A minibinder against a bacterial DUF2267 domain-containing protein

Target sequence: MRDELLEPVEATVSDNFKHRAMSHMERAFDDADDDGIPVDAVAHAALFAALTTLVECFGEESVARLVAELPEKISSGGYTLLRTLQ

Starting binder, 92 residues: SEEEEEEEEKRVRELLDKLGERIIEEYRASGGDPEKLREIIKEALRIIKREFPINSKAFKKILRAFMRLVIFQFPDFPAKDLVEIVEEVLGE

The two are predicted to dock like this:
């Protein structure tokens, strides 16, 4: 796991849960869209919930180090997926 | 209709789950070979292309979800490479 955003002791188990966790998040985004909630409001809520949960799990310092890596990943296109497909 | 949208969302979710499990298992069976992962991703995309019309709401939905799944599941796989693979398969 090269990005090392989280370094779980149970890497194999974590890998099996990643796809299942993403499936649940995709459902949550779909449900909110069906309810007419703007997608940016949902994304903001998801980010807040994720950060508070991660701080509970790993502490402020670890999460701050993880977040510090995001500006470069964002600006280098690491999260730019859908623009080129439509 | 609302019923058609719910059934379509169910089809999208079911295929995404199946493809996610397949990619994980095939990559593991390959011994974690990066070149094999690329081919596994390409085949999954071909399945998506066959199952949904390319201009449909369902296609856009499952493609977005699939790309997120791949990058989240395999963080060492470059997002740029995934975009290029998608463009290649869609151009077939």
């Amino acid at each position: 796991m090269r990005d090392e955003l989280l370094e779980p002791v149970e890497a194999t188990v974590s890998d099996n849960f990643k796809h299942r966790a993403m499936s649940h998040m995709e459902r949550a985004f779909d449900d909110a869209d069906d309810d007419g909630i703007p997608v940016d409001a949902v994304a903001h809520a998801a980010l807040f919930a994720a950060l508070t949960t991660l701080v509970e799990c790993f502490g402020e310092e670890s999460v701050a180090r993880l977040v510090a890596e995001l500006p470069e990943k964002i600006s280098s296109g690491g999260y730019t997926l859908l623009r080129t497909l439509q | 209709s609302e019923e058609e949208e719910e059934e379509e969302e169910k089809r999208v979710r079911e295929l995404l789950d199946k493809l996610g499990e397949r990619i994980i298992e095939e990559y593991r069976a390959s011994g974690g070979d990066p070149e094999k992962l690329r081919e596994i991703i390409k085949e999954a995309l071909r399945i998506i292309k066959r199952e949904f019309p390319i201009n449909s709401k369902a296609f856009k939905k499952i493609l977005r979800a699939f790309m997120r799944l791949v990058i989240f599941q395999f963080p060492d796989f470059p997002a740029k490479d995934l975009v290029e693979i998608v463009e290649e398969v869609l151009g077939e």

The site on this DUF2267 protein is mostly helical. It runs from D15, K18, H19 and M22, past S23, E26 and R27, to an acidic cluster of D30, D31, D33 and D34, with G78, L81 and L82 alongside. The binder meets it mainly through helices 1 and 3, with some contact from helix 4. All structures and binding effects described here are computed, and none is measured. Each round makes substitutions in the template, the best design so far.

Round 1 combines E9→K and R22→K in helix 1 with K61→R in helix 3. E9 lies near the like charge of target D34, R22 has no stable partner on the target, and K61 rests against target D30. Once these are made, the binder is predicted to grip about as tightly as the template, which is retained. K9 forms a salt bridge with target D34, and R61 with target D30. Binder E6 now approaches target D34, a repulsion that may offset some benefit.

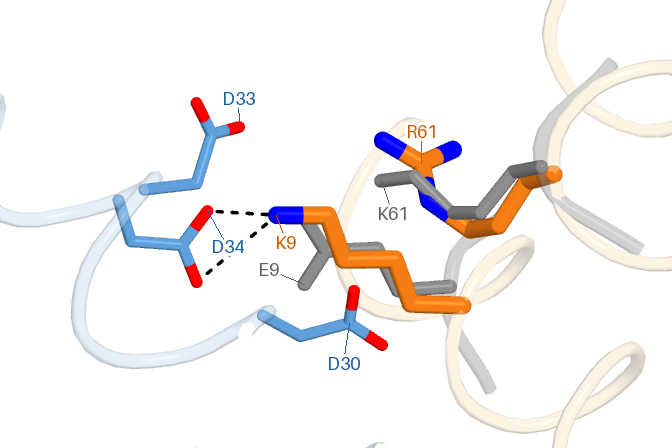
E9→K and K61→R, with old side chains gray, new ones orange, and target D30, D33 and D34 blue. Only one of the repeated predictions is pictured each time, with dashes for its possible hydrogen bonds; the discussion ignores those that don't recur across predictions.

Round 2 makes R13→H in helix 1, where the arginine lies against target R27 despite their shared charge. The binder bearing it is predicted to engage about as tightly as the template, and it is not kept. H13 meets target E26 and R27 and hydrogen-bonds to target D30, while binder D17 pairs with target R27. These favorable-looking contacts leave the result unexplained.

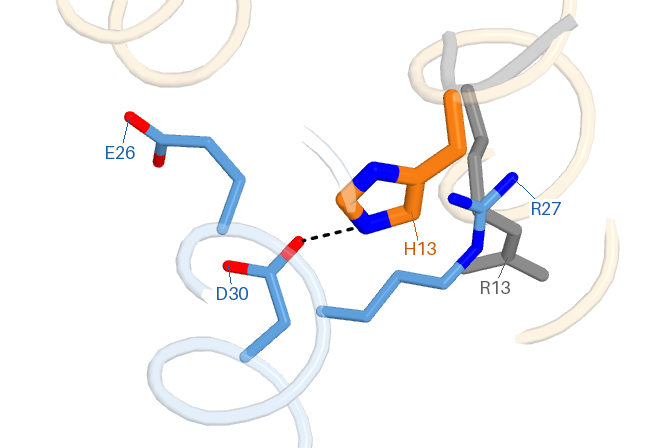
R13→H beside target E26, R27 and D30.

Round 3 makes E21→Q at a helix 1 position resting on target H19. The substitution has essentially no predicted effect on binding, and the template stands. Q21 only grazes target N16 and H19, while binder I24 reaches target D15. The charge at position 21 seems to matter little.

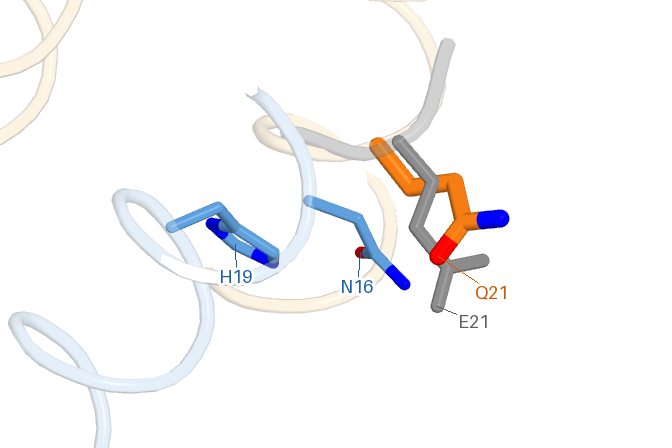
E21→Q near target N16 and H19.

Round 4 reverses the charge of the same neighbor of target H19 with E21→K. With this made, the modelled grip stays near that of the template, which is unchanged. K21 skims target H19, binder D17 loses its hydrogen bond to target S23, and contacts around target L81 and L82 shift from binder R64 and I71 to V86 and E87. Gains and losses may cancel.

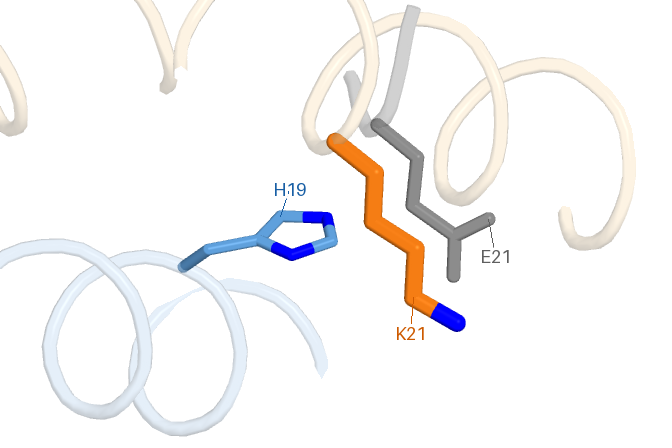
E21→K beside target H19.

Round 5 makes L69→Y in helix 3, where the leucine lightly brushes target H19 and M22. The variant is expected to engage about as tightly as the template and is set aside. The ring settles against target H19, but binder Q73 loses its hydrogen bond to that residue's backbone, perhaps an even trade.

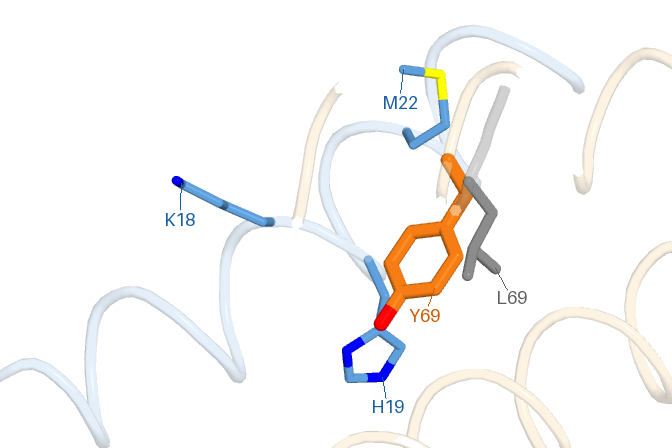
L69→Y with target K18, H19 and M22.

Round 6 combines G20→L in helix 1 with R64→G and M67→Y in helix 3. G20 just reaches target H19, R64 forms salt bridges with target E26 and D30 and touches target L82, and M67 lies against target L81 and L82. The set greatly weakens predicted binding and is discarded. No reliable bound arrangement emerges. Lost salt bridges, a helix loosened by glycine and crowding by larger side chains are all plausible causes that cannot be separated here.

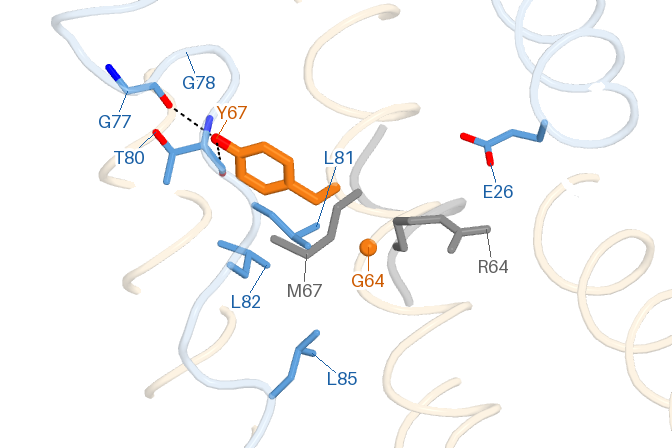
M67→Y and R64→G with target residues including E26, L81 and L82.

Round 7 makes K60→R at a helix 3 position with no lasting target contact. Once it is made, the binder is predicted to hold about as tightly as the template, which stays. R60 finds no partner either, probably explaining the indifference, although binder I24 gains contact with target D15.

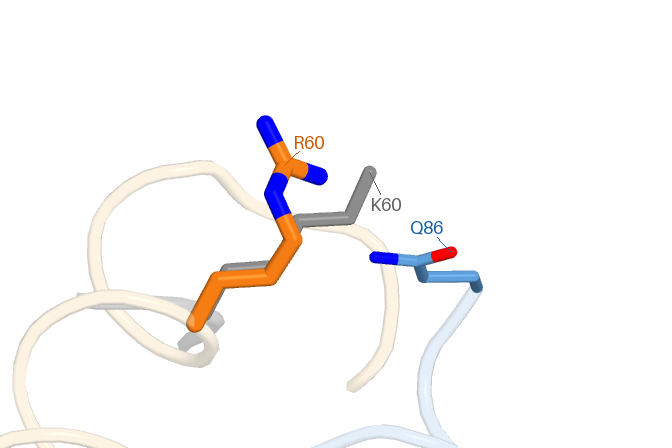
K60→R with target Q86.

Round 8 combines K61→R, L69→F and F72→L in helix 3. K61 touches target D30, L69 grazes target H19 and M22, and F72 sits against target K18 and M22. The binder bearing these is predicted to engage about as tightly as the template, and none is adopted. R61 forms salt bridges with target D30, D33 and D34, F69 meets target H19, and L72 keeps the old ring's partners. Binder Q73 loses its bond to the backbone of target H19. That loss, or the smaller side chain at 72, may offset the new charge pairs.

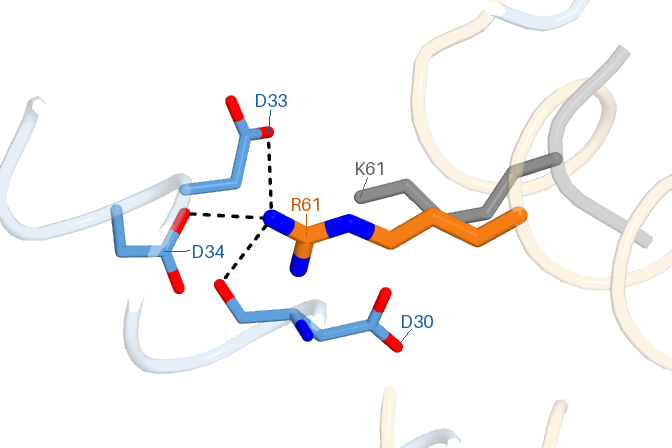
K61→R with target D30, D33 and D34.

Round 9 combines R13→H and K18→E in helix 1 with I62→L in helix 3. Of the old residues, only R13 steadily touches the target, at R27. The set leaves predicted binding about the same and is dropped. H13 stays against target R27, while binder E18 and L62 remain out of contact. Binder L16 gains target E26 as binder A79 loses target G78, possibly balancing out.

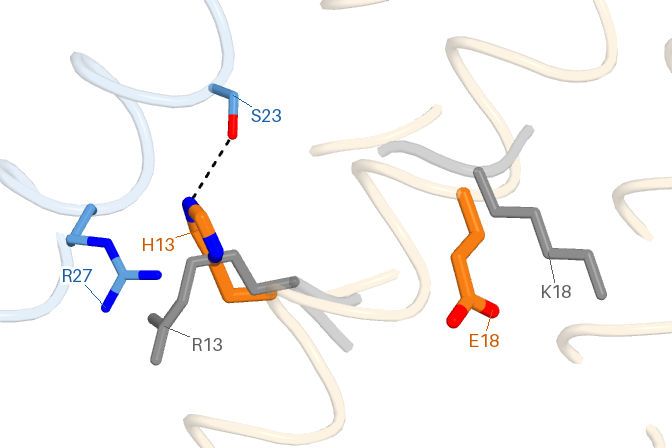
R13→H and K18→E with target S23 and R27.

Round 10 combines E21→D, L69→F and, in helix 4, V83→I. E21 rests on target H19, L69 brushes target H19 and M22, and V83 contacts target L81. After these changes, the computed grip is close to that of the template, which remains. D21 hydrogen-bonds to target N16 and F69 meets target H19, but I83 only skims target T80 and L81, and binder A79 leaves target G78. Looser contact along helix 4 may absorb any gain.

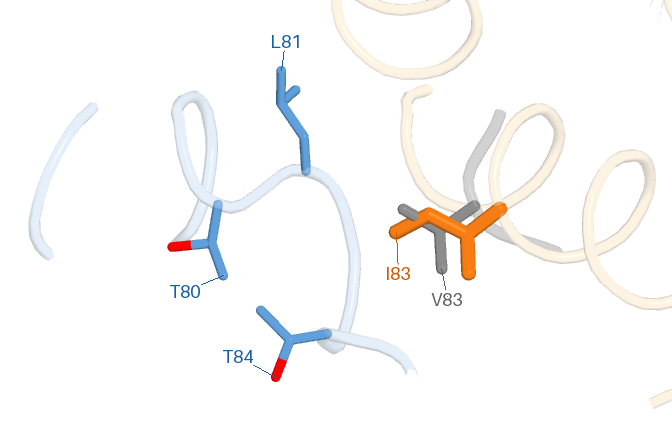
V83→I near target T80, L81 and T84.

Round 11 combines D17→N in helix 1 with F72→A and Q73→F in helix 3. D17 hydrogen-bonds to target S23, F72 covers target K18 and M22, and Q73 bonds to the backbone of target D15 and H19. This binder is predicted to engage less tightly than the template and is rejected. N17 bonds to target H19 and S23, while A72 retains only target M22. F73 spreads over target D15, K18, H19 and M22, but its ring cannot replace glutamine's hydrogen bonds. Their loss or the reduced bulk at 72 could be responsible, though no substitution is isolated.

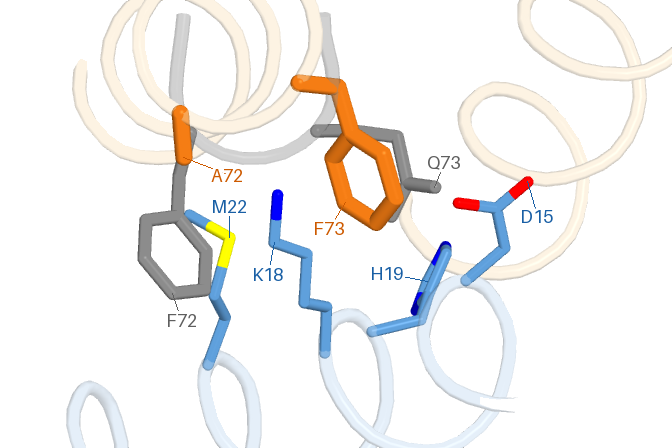
Q73→F and F72→A with target D15, K18, H19 and M22.

Round 12 makes R13→P, removing the arginine beside target R27. The substitution has no appreciable effect on modelled binding and is not retained. P13 makes no lasting target contact. Proline usually strains a helix, so the tolerance suggests that the arginine offers little net benefit.

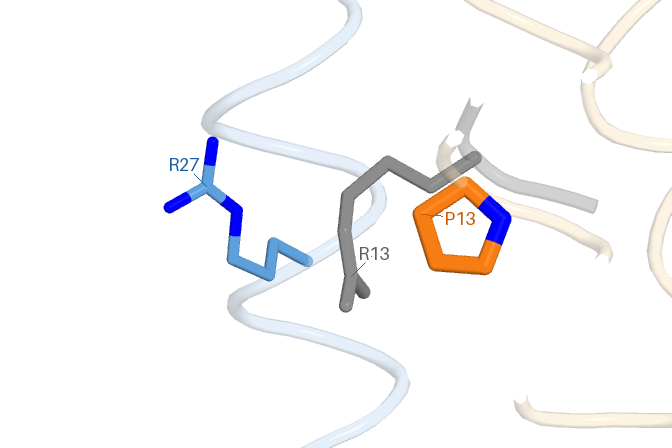
R13→P with target R27.

Round 13 makes F72→N alone, replacing the ring that lies on target K18 and M22. Once it is made, the binder is predicted to grip more loosely than the template, so F72 stays. The complex cannot be modelled with confidence. A small polar amide probably suits methionine and the hydrocarbon stem of lysine poorly, consistent with the tolerated leucine in round 8 and the weaker alanine-containing design in round 11.

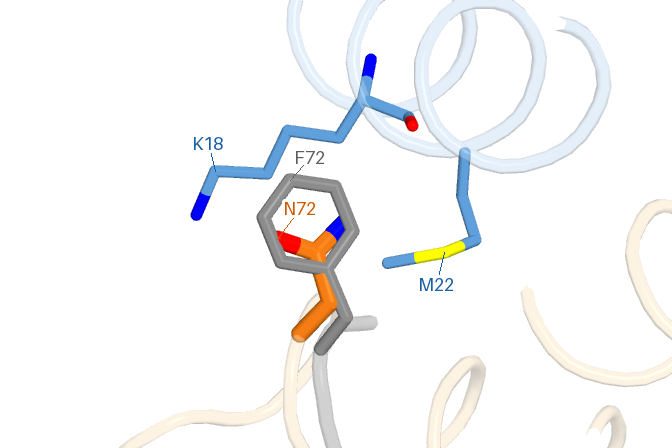
F72→N with target K18 and M22.

Round 14 makes K61→R alone, at the lysine resting against target D30. The binder bearing it is predicted to engage more tightly and becomes the template. R61 forms salt bridges with target D30, D33 and D34 and hydrogen-bonds to the backbone of target D30, while binder K57 pairs with target D34. Arginine's broad guanidinium group likely spans the cluster better than lysine's amine. The accompanying substitutions may mask this benefit in rounds 1 and 8.

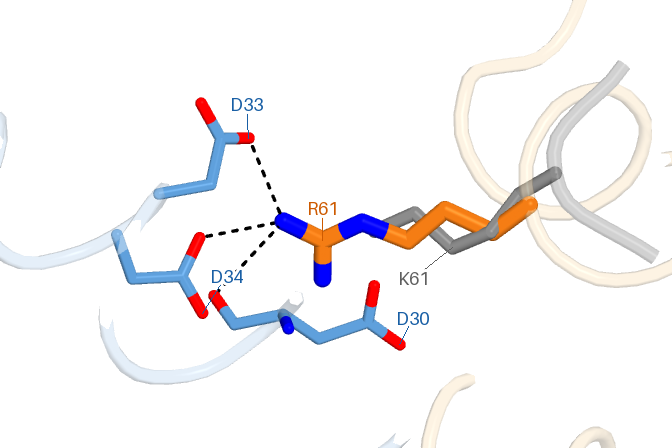
K61→R beside target D30, D33 and D34.

Round 15 makes R13→H in the new template, where R13 still sits near the positive charge of target R27. The substitution leaves predicted binding essentially unchanged and is not kept. H13 touches target R27 and hydrogen-bonds to target D30, and binder R64 regains a salt bridge with target E26. As in round 2, such contacts appear insufficient alone.

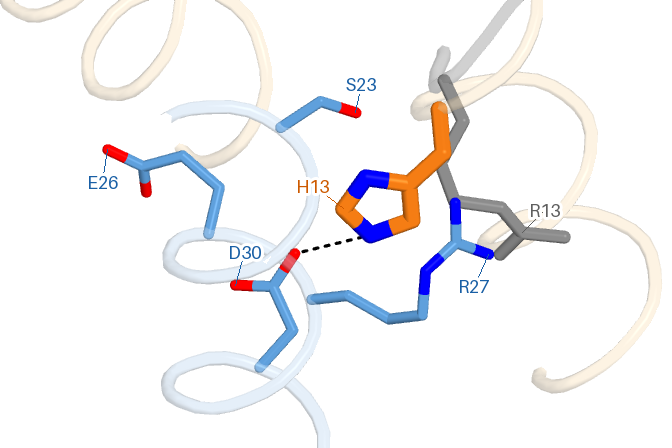
R13→H with target S23, E26, R27 and D30.

Round 16 makes E39→Q in helix 2, away from the interface. With this made, the expected grip is about that of the template, which carries on. Q39 is also out of contact, so the removed charge is probably too distant to matter.

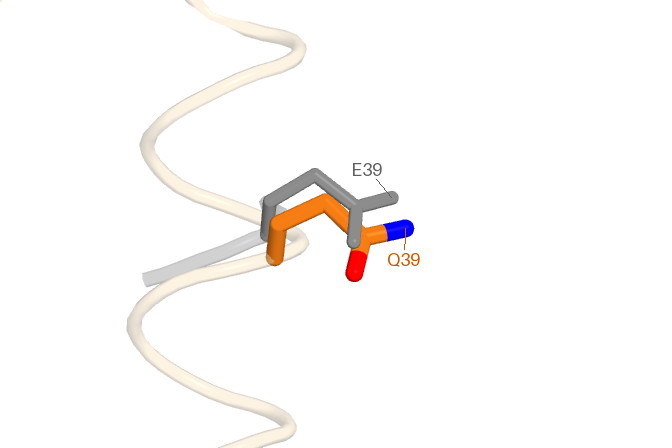
E39→Q, with no target residue near enough to be drawn.

Round 17 combines R13→H, L69→F and V83→A. R13 is near target R27, L69 now rests on target H19, and V83 touches target L81. The resulting binder is predicted to engage more tightly than the template, and all three carry forward. H13 lies against target E26, R27 and D30, hydrogen-bonding to the last. F69 keeps target H19, A83 meets target L82, and binder E9 comes near target D31. Since H13 alone changes little, the gain presumably involves the other substitutions or their combination.

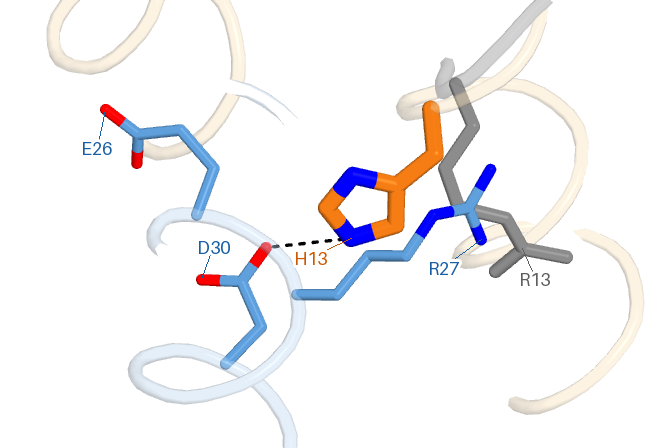
R13→H among target E26, R27 and D30.

Round 18 combines E9→A with K60→L and R68→N in helix 3. E9 faces the like charges of target D30, D31 and D34, K60 grazes target L85, and R68 forms a salt bridge with target E26. The set weakens predicted binding and is discarded. A9 and L60 have no stable target contacts, N68 offers target E26 only a hydrogen bond, and binder V86 leaves target L82. Losing the charge pair at 68 is a likely cause, though it is not tested alone.

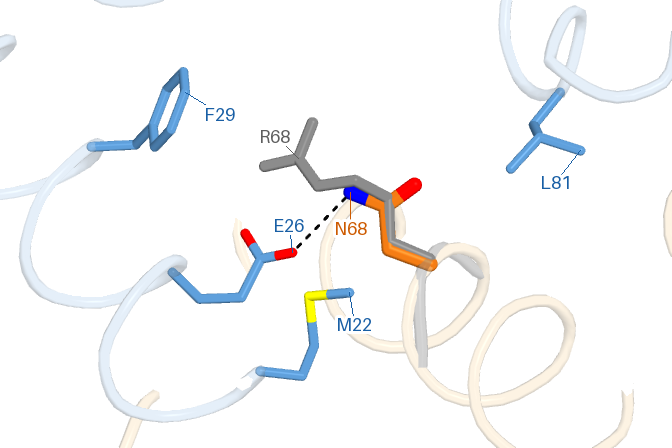
R68→N with target M22, E26, F29 and L81.

Round 19 makes E9→K alone, at the glutamate facing target D30, D31 and D34. Once it is made, the binder is predicted to grip more tightly than the template, and the substitution is kept. K9 lies along target D30 and forms salt bridges with target D31 and D34, while binder K57 gains one with target D33. Turning repulsion into attraction probably outweighs the approach of binder E6 to target D34. The benefit seems to depend on context, since K9 in round 1 has different companions, pairs only with target D34 and brings no net gain.

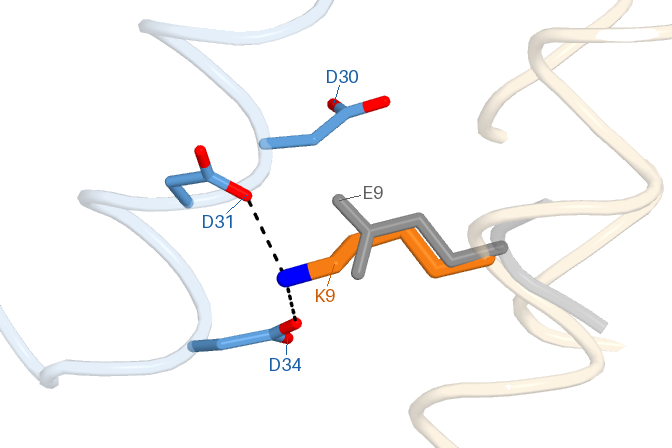
E9→K with target D30, D31 and D34.

The best design overall carries E9→K, R13→H, K61→R, L69→F and V83→A, and is predicted to bind far better than the starting binder. Its sequence is: SEEEEEEEKKRVHELLDKLGERIIEEYRASGGDPEKLREIIKEALRIIKREFPINSKAFKRILRAFMRFVIFQFPDFPAKDLAEIVEEVLGE

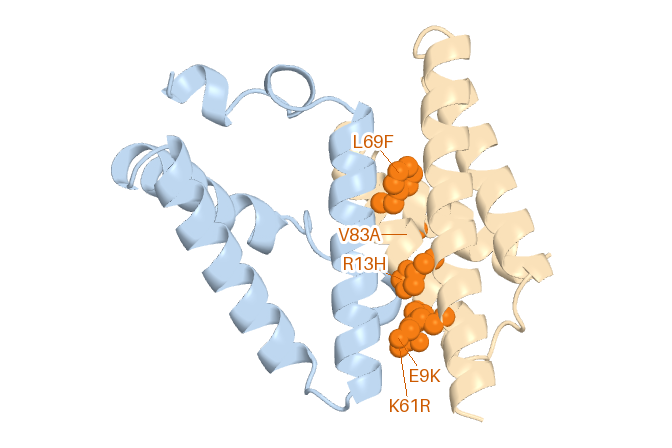
The whole final complex, with the target pale blue, the binder pale orange and side chains that differ from the start as orange spheres.

The predictions favor positive side chains that reach the target's acidic residues. Arginine at binder position 61 and, in the final setting, lysine at 9 engage the cluster from target D30 to D34, supported by binder K57. Binder R64 and R68 pair with target D30 and E26, and designs lacking either fare worse, although each also carries other substitutions.

At the other end of the site, the predictions favor a sizeable hydrophobic residue at binder position 72, against target K18 and M22. The best design also keeps Q73 for hydrogen bonds to the target backbone, D17 for target S23 and R27, and M67 against target L81 and L82. Binder H13, F69 and A83 are favored as a set, whereas the changes tried at 21 and outside the interface offer no evident gain. The predictions argue against an acid at 9, a small polar residue at 72, and combinations that remove the arginines at 64 or 68 or replace both F72 and Q73.